Engineer: The target is 2-amino-4-hydroxy-6-hydroxymethyldihydropteridine diphosphokinase from an Armatimonadota bacterium: MRVERPEEKTRKRCGYLSLGSNQGERRENLRKAVTALGKSGRIVVKRISRVYETAPIGEIAQADFLNLVVEIETQLSARELLAKTRQIEKEAGRVEGPRWGSRVIDIDILLLGAEQVKDEDLTIPHPRMLERAFVMVPLAELEPGLILENERAEMIAARLAKEQRIGAGIPL

The starting nanobody, numbered sequentially, is: QVQLVESGGGLVQPGGRLRLSCAASGFRGRVTIDQWYRQSPGTERELVAAIDNRDGSTDYGDSVKGRFTISRDNAKTTVYLEMNSLKPEDTATYYCSAYEFKVRYWGRGTQVTVSS

Analyst: Every structure and every verdict on binding here comes from prediction rather than measurement.

Engineer: What does I33D do in the binder's CDR1?

Analyst: It is predicted to stabilize the complex, and this mutant becomes the reference. The starting design cannot be placed reliably on the target, whereas D33 forms a salt bridge with target R103. Offering that arginine an opposite charge plausibly helps settle the pose.

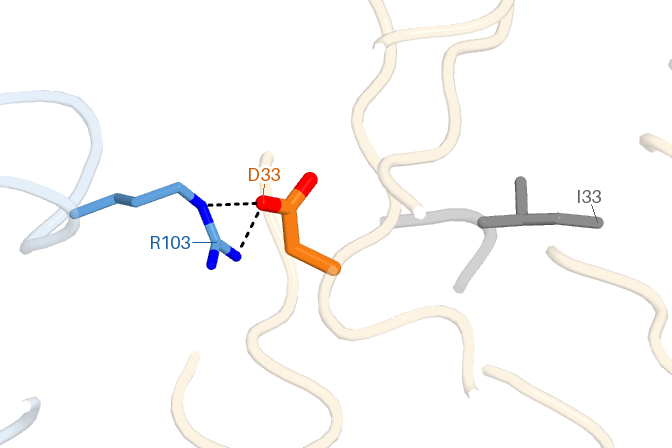
I33D beside target R103, with the old binder overlaid on the new pose, the old side chain gray, the new one orange and target residues blue. Dashes in these pictures mark polar contacts in a single prediction; the text counts only contacts that most of the models share.

Engineer: And Y99K, in CDR3?

Analyst: The modelled interaction is essentially unchanged, so the reference stays. Tyrosine lies against target R103 and D106, hydrogen-bonding to the latter, while lysine makes a salt bridge to D106. Target R103 also switches partners from binder D33 to D52, among other shifts that may cancel out.

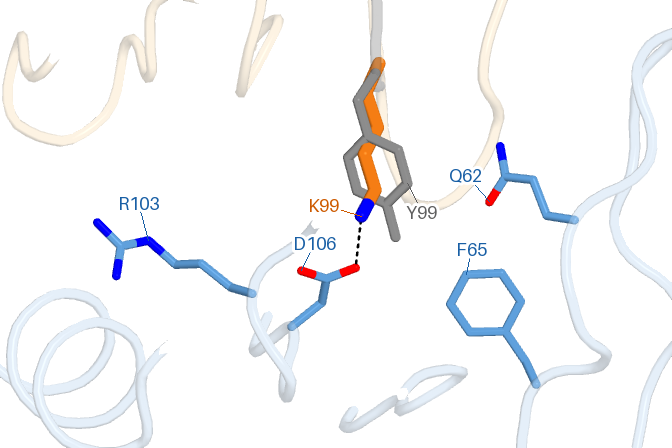
Y99K with target Q62, F65, R103 and D106.

Engineer: What about K102R in the same loop?

Analyst: That swap is expected to help and is carried forward. Lysine already hydrogen-bonds to target S18 and pairs with D108. Arginine keeps both, adding a salt bridge to D106 and hydrogen bonds to N67 and the S18 backbone. Its broad guanidinium group probably serves more of this acidic pocket at once.

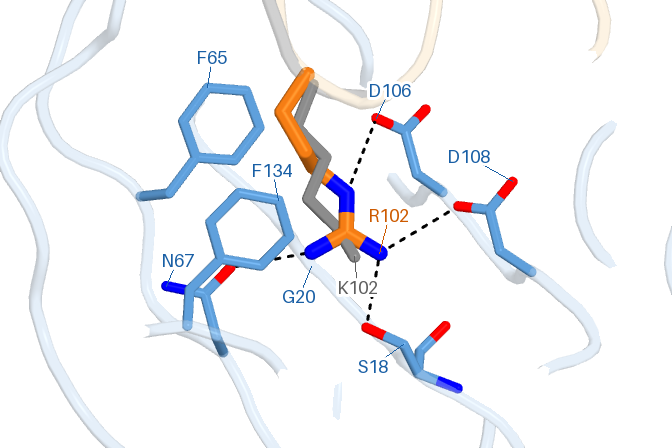
K102R among target S18, N67, D106 and D108.

Engineer: How does the neighbouring F101D fare?

Analyst: The modelled interaction gets much weaker, so F101 stays. Its ring nestles among target D108, H126, R128, R132, F134 and V135. Aspartate hydrogen-bonds to H126 but gives up most of that packing and puts negative charge near D108, both likely costs.

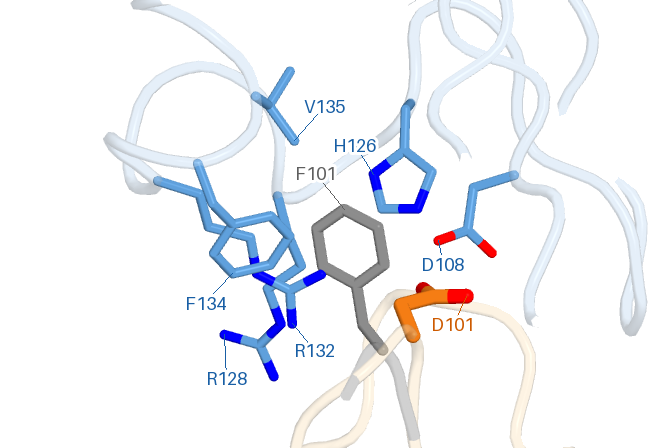
F101D with target D108, H126, R132 and F134.

Engineer: What happens with binder V103I?

Analyst: Predicted stability holds about level, and we keep valine. Either CDR3 side chain rests on target I57, and the extra carbon finds no new partner.

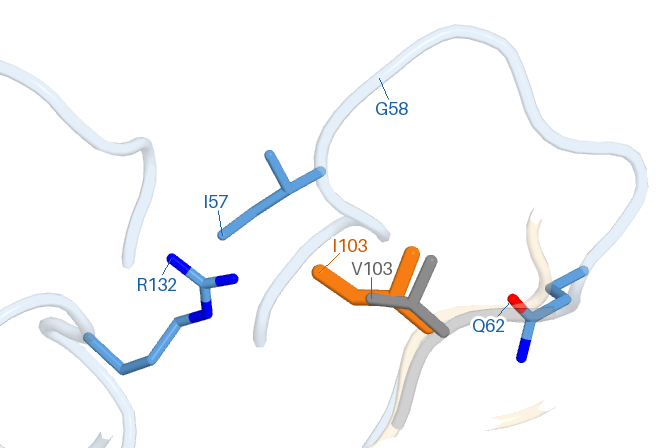
V103I near target I57, G58 and Q62.

Engineer: And F101W?

Analyst: It is predicted to destabilize the complex greatly and is dropped. Tryptophan keeps phenylalanine's neighbours, reaches target L110 and M129, and hydrogen-bonds to D108. However, binder R102 stops packing against target D106. Despite the added contacts, the larger ring may crowd the pocket.

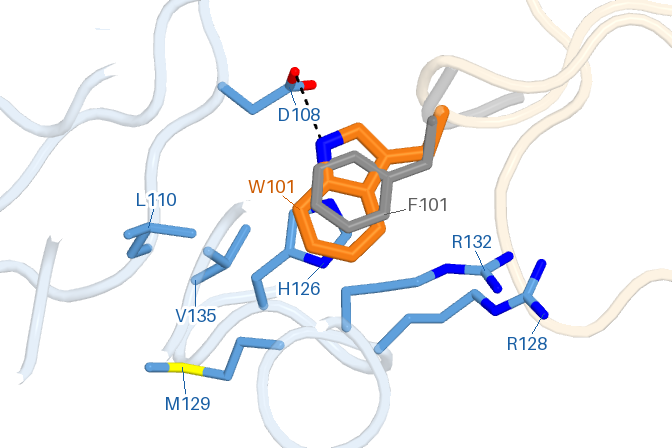
F101W among target D108, L110, H126 and M129.

Engineer: What do R54K and D59E do together in CDR2?

Analyst: They make little predicted difference, and neither is kept. Like arginine, K54 touches target R86 and pairs with E89. Binder E59 still lies against target W100, but trades aspartate's salt bridge with R99 for a hydrogen bond to the G101 backbone.

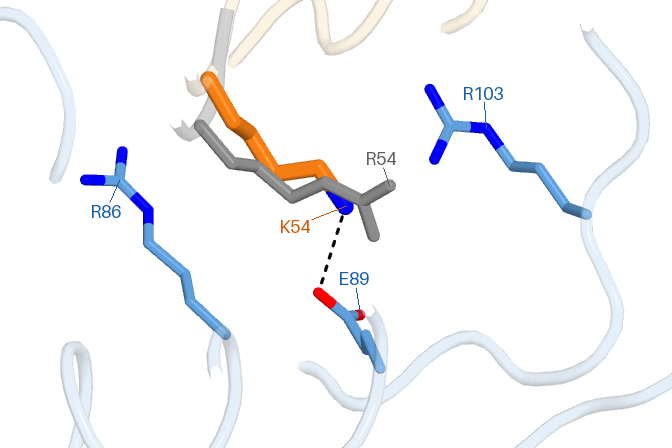
R54K with target R86, E89 and R103.

Engineer: How about F101I?

Analyst: This swap is expected to hurt, so the reference stands. Isoleucine misses target R132 and V135, which phenylalanine reaches, and binder R102 loses its salt bridge to target D106. Branching close to the backbone may suit this spot poorly.

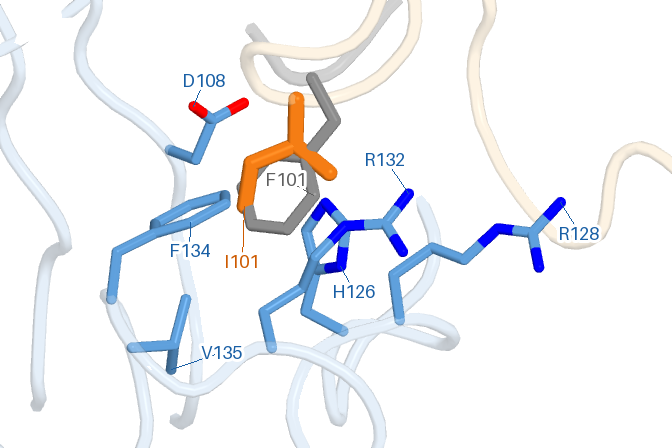
F101I with target H126, R132, F134 and V135.

Engineer: And Y99G combined with F101Y?

Analyst: The modelled interaction weakens, and both are discarded. Glycine loses Y99's hold on target R103 and D106, while binder Y101 picks up target P127 but leaves R132, F134 and V135. Binder T32 and D33 also let go of target R103. This mutant alone cannot apportion the blame.

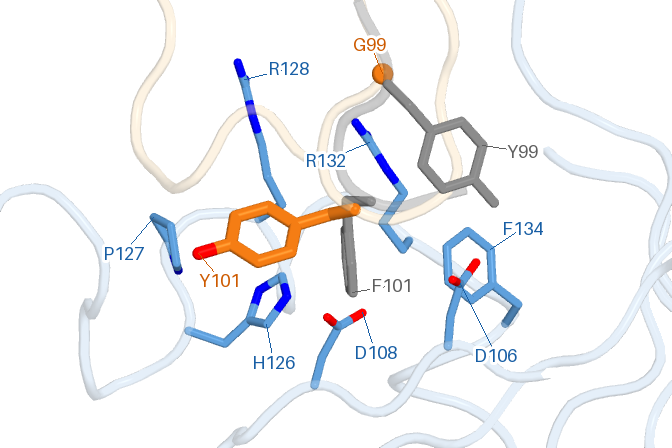
Y99G and F101Y with target D106, D108, P127 and R128.

Engineer: What does R104L do in CDR3?

Analyst: It is predicted to destabilize the complex, so arginine remains. Leucine settles against target Q62, which arginine only grazes, but binder R102 loses its packing and salt bridge with target D106. The cost may therefore be indirect.

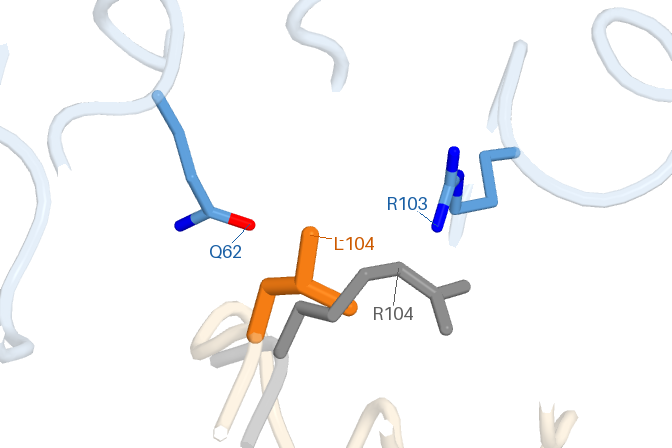
R104L beside target Q62 and R103.

Engineer: Back in CDR1, what about R28K?

Analyst: The modelled interaction gets stronger, making this the reference. Lysine keeps the salt bridge to target E131 and loses a hydrogen bond to the P127 backbone, but now lies along R128 and E131 as well as P127. A snugger fit may outweigh the lost bond.

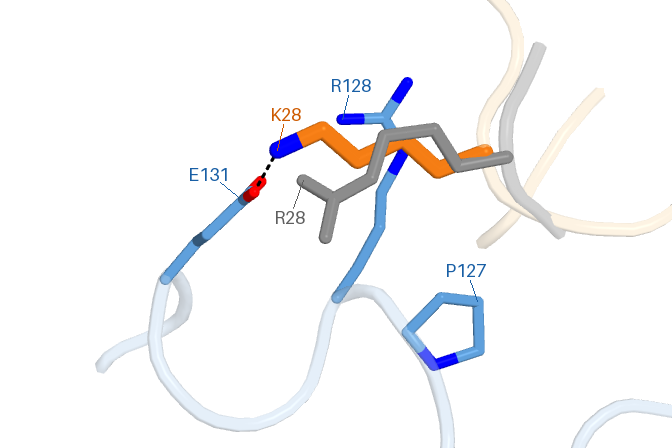
R28K with target P127, R128 and E131.

Engineer: And K28H?

Analyst: Histidine is expected to hurt, so lysine stays. It still touches target P127 and R128 but loses E131, probably because it is shorter and mostly uncharged.

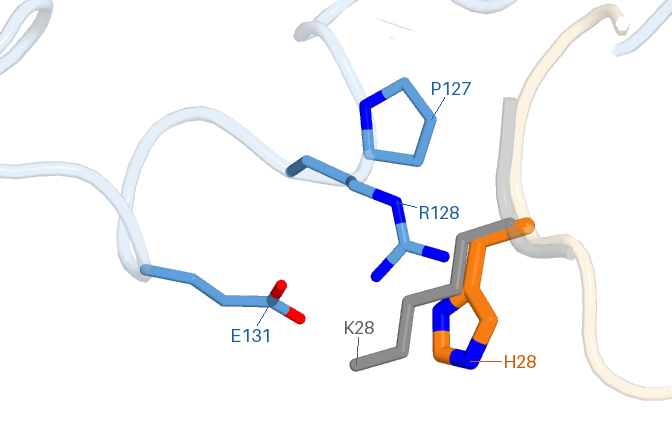
K28H with target P127, R128 and E131.

Engineer: How do R102V and Y105F fare together in CDR3?

Analyst: They are predicted to destabilize the complex severely and are dropped. The mutant has no reliable placement on the target. Valine cannot reproduce R102's hydrogen bonds and salt bridges, whereas binder Y105 only brushes target R128 and R132. That makes R102V the likelier cause, though it is not isolated here.

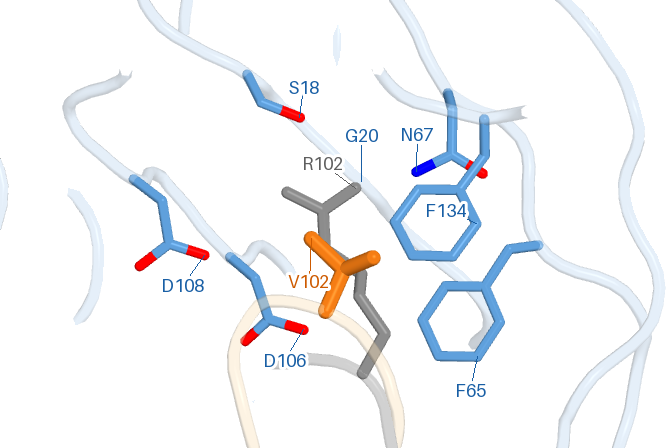
R102V with target S18, N67, D106 and D108.

Engineer: What about G29A with R30L in CDR1?

Analyst: The pair is expected to help, and both join the reference. Alanine rests on target P127, which glycine hardly reaches, and leucine touches D121 as arginine does. New hydrogen bonds link the binder's G26 backbone to target R128, and binder R102 to the target's L19 backbone. The loop may sit better, but neither swap can be credited alone.

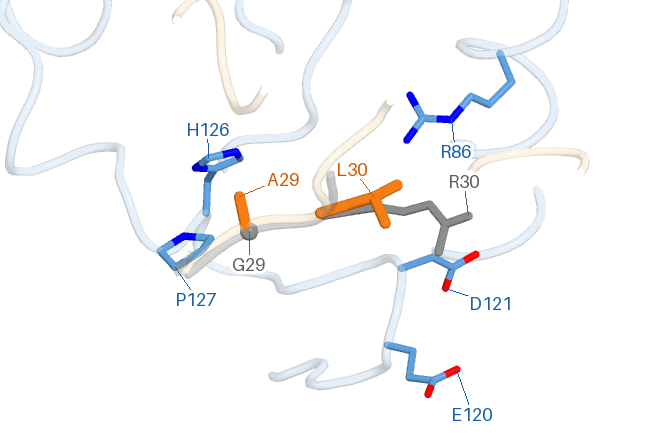
G29A and R30L near target R86, D121 and P127.

Engineer: What does F101L do?

Analyst: The modelled interaction stays about as strong, and phenylalanine is retained. Leucine loses contact with target R132 and V135, while binder Y105 gains a hydrogen bond to R132. Isoleucine touches the same residues as leucine yet fares worse, so shape, or preserving binder R102's bridge to target D106, may matter more than those lost contacts.

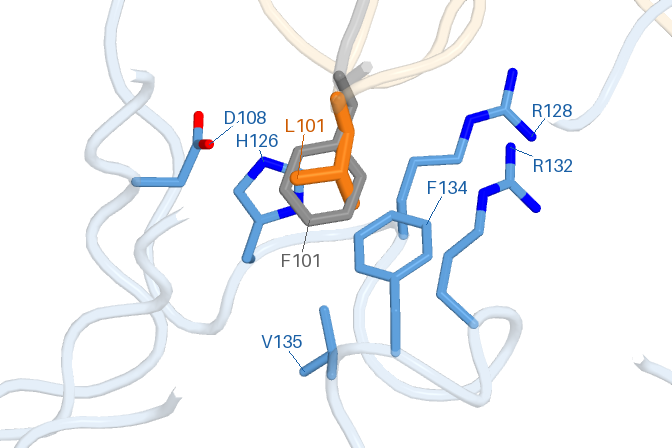
F101L with target D108, H126, R132 and F134.

Engineer: And R102D?

Analyst: It is expected to hurt badly and is not kept. Aspartate still contacts target F65, F134 and N67, but loses the hydrogen bonds to S18 and L19. It also faces D106 and D108 with a like charge, so repulsion presumably replaces the salt bridges.

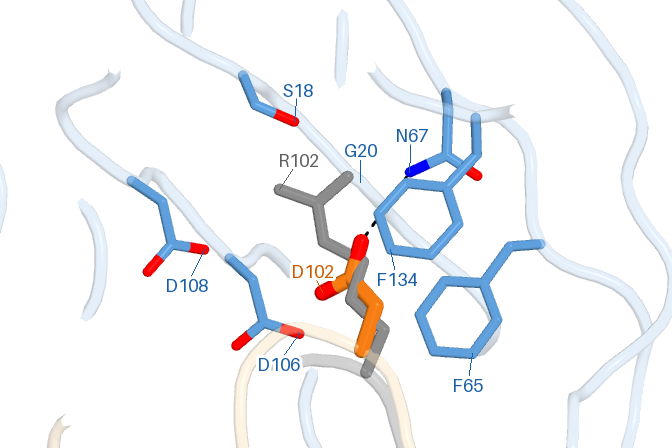
R102D among target F65, N67, D106 and D108.

Engineer: How does F101Y fare by itself?

Analyst: The modelled interaction gets weaker, leaving the reference unchanged. Tyrosine touches the same target residues as phenylalanine, with small shifts elsewhere, so the contacts offer no clear explanation. Burying its hydroxyl may be costly.

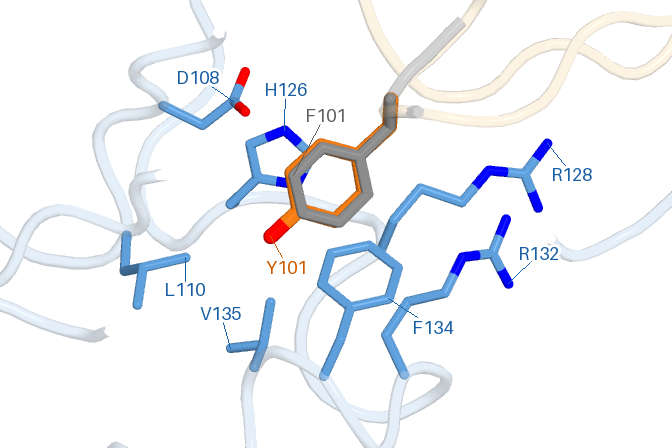
F101Y with target D108, L110, H126 and F134.

Engineer: Which design comes out best overall?

Analyst: The one carrying R28K, G29A, R30L, I33D and K102R. It has a confident pose and is predicted to form a far more stable complex than the start: QVQLVESGGGLVQPGGRLRLSCAASGFKALVTDDQWYRQSPGTERELVAAIDNRDGSTDYGDSVKGRFTISRDNAKTTVYLEMNSLKPEDTATYYCSAYEFRVRYWGRGTQVTVSS

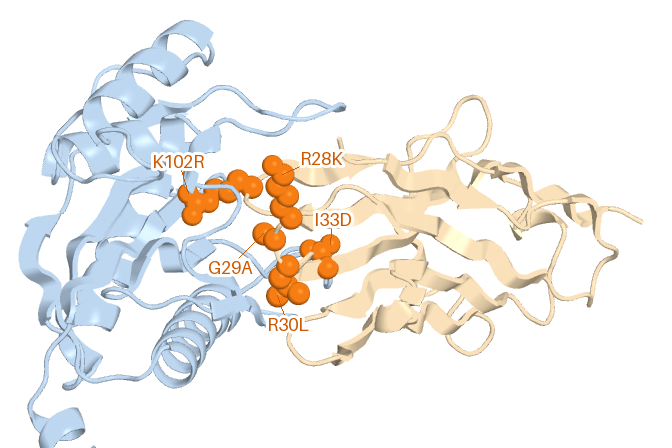
The final complex, with the target pale blue, the binder pale orange and side chains that differ from the start as orange spheres.

Engineer: So what does this target want from a binder?

Analyst: The predictions favor a CDR3 anchored by arginine at 102, pairing with target D106 and D108 and hydrogen-bonding to S18 and N67. Beside it, binder position 101 needs a hydrophobic side chain of suitable shape, either phenylalanine or leucine. In CDR1, they favor aspartate at 33 facing target R103, lysine at 28 facing target E131, and the A29 and L30 pair against target P127 and D121. Binder positions 54, 59 and 103 tolerate conservative swaps, and 99 accepts lysine.

They argue against aspartate at binder 101 or 102, and against tryptophan, tyrosine or isoleucine at 101. Histidine at 28 and leucine at 104 are also disfavored, and any swap that pulls binder R102 away from target D106 deserves caution, even if it adds contacts of its own.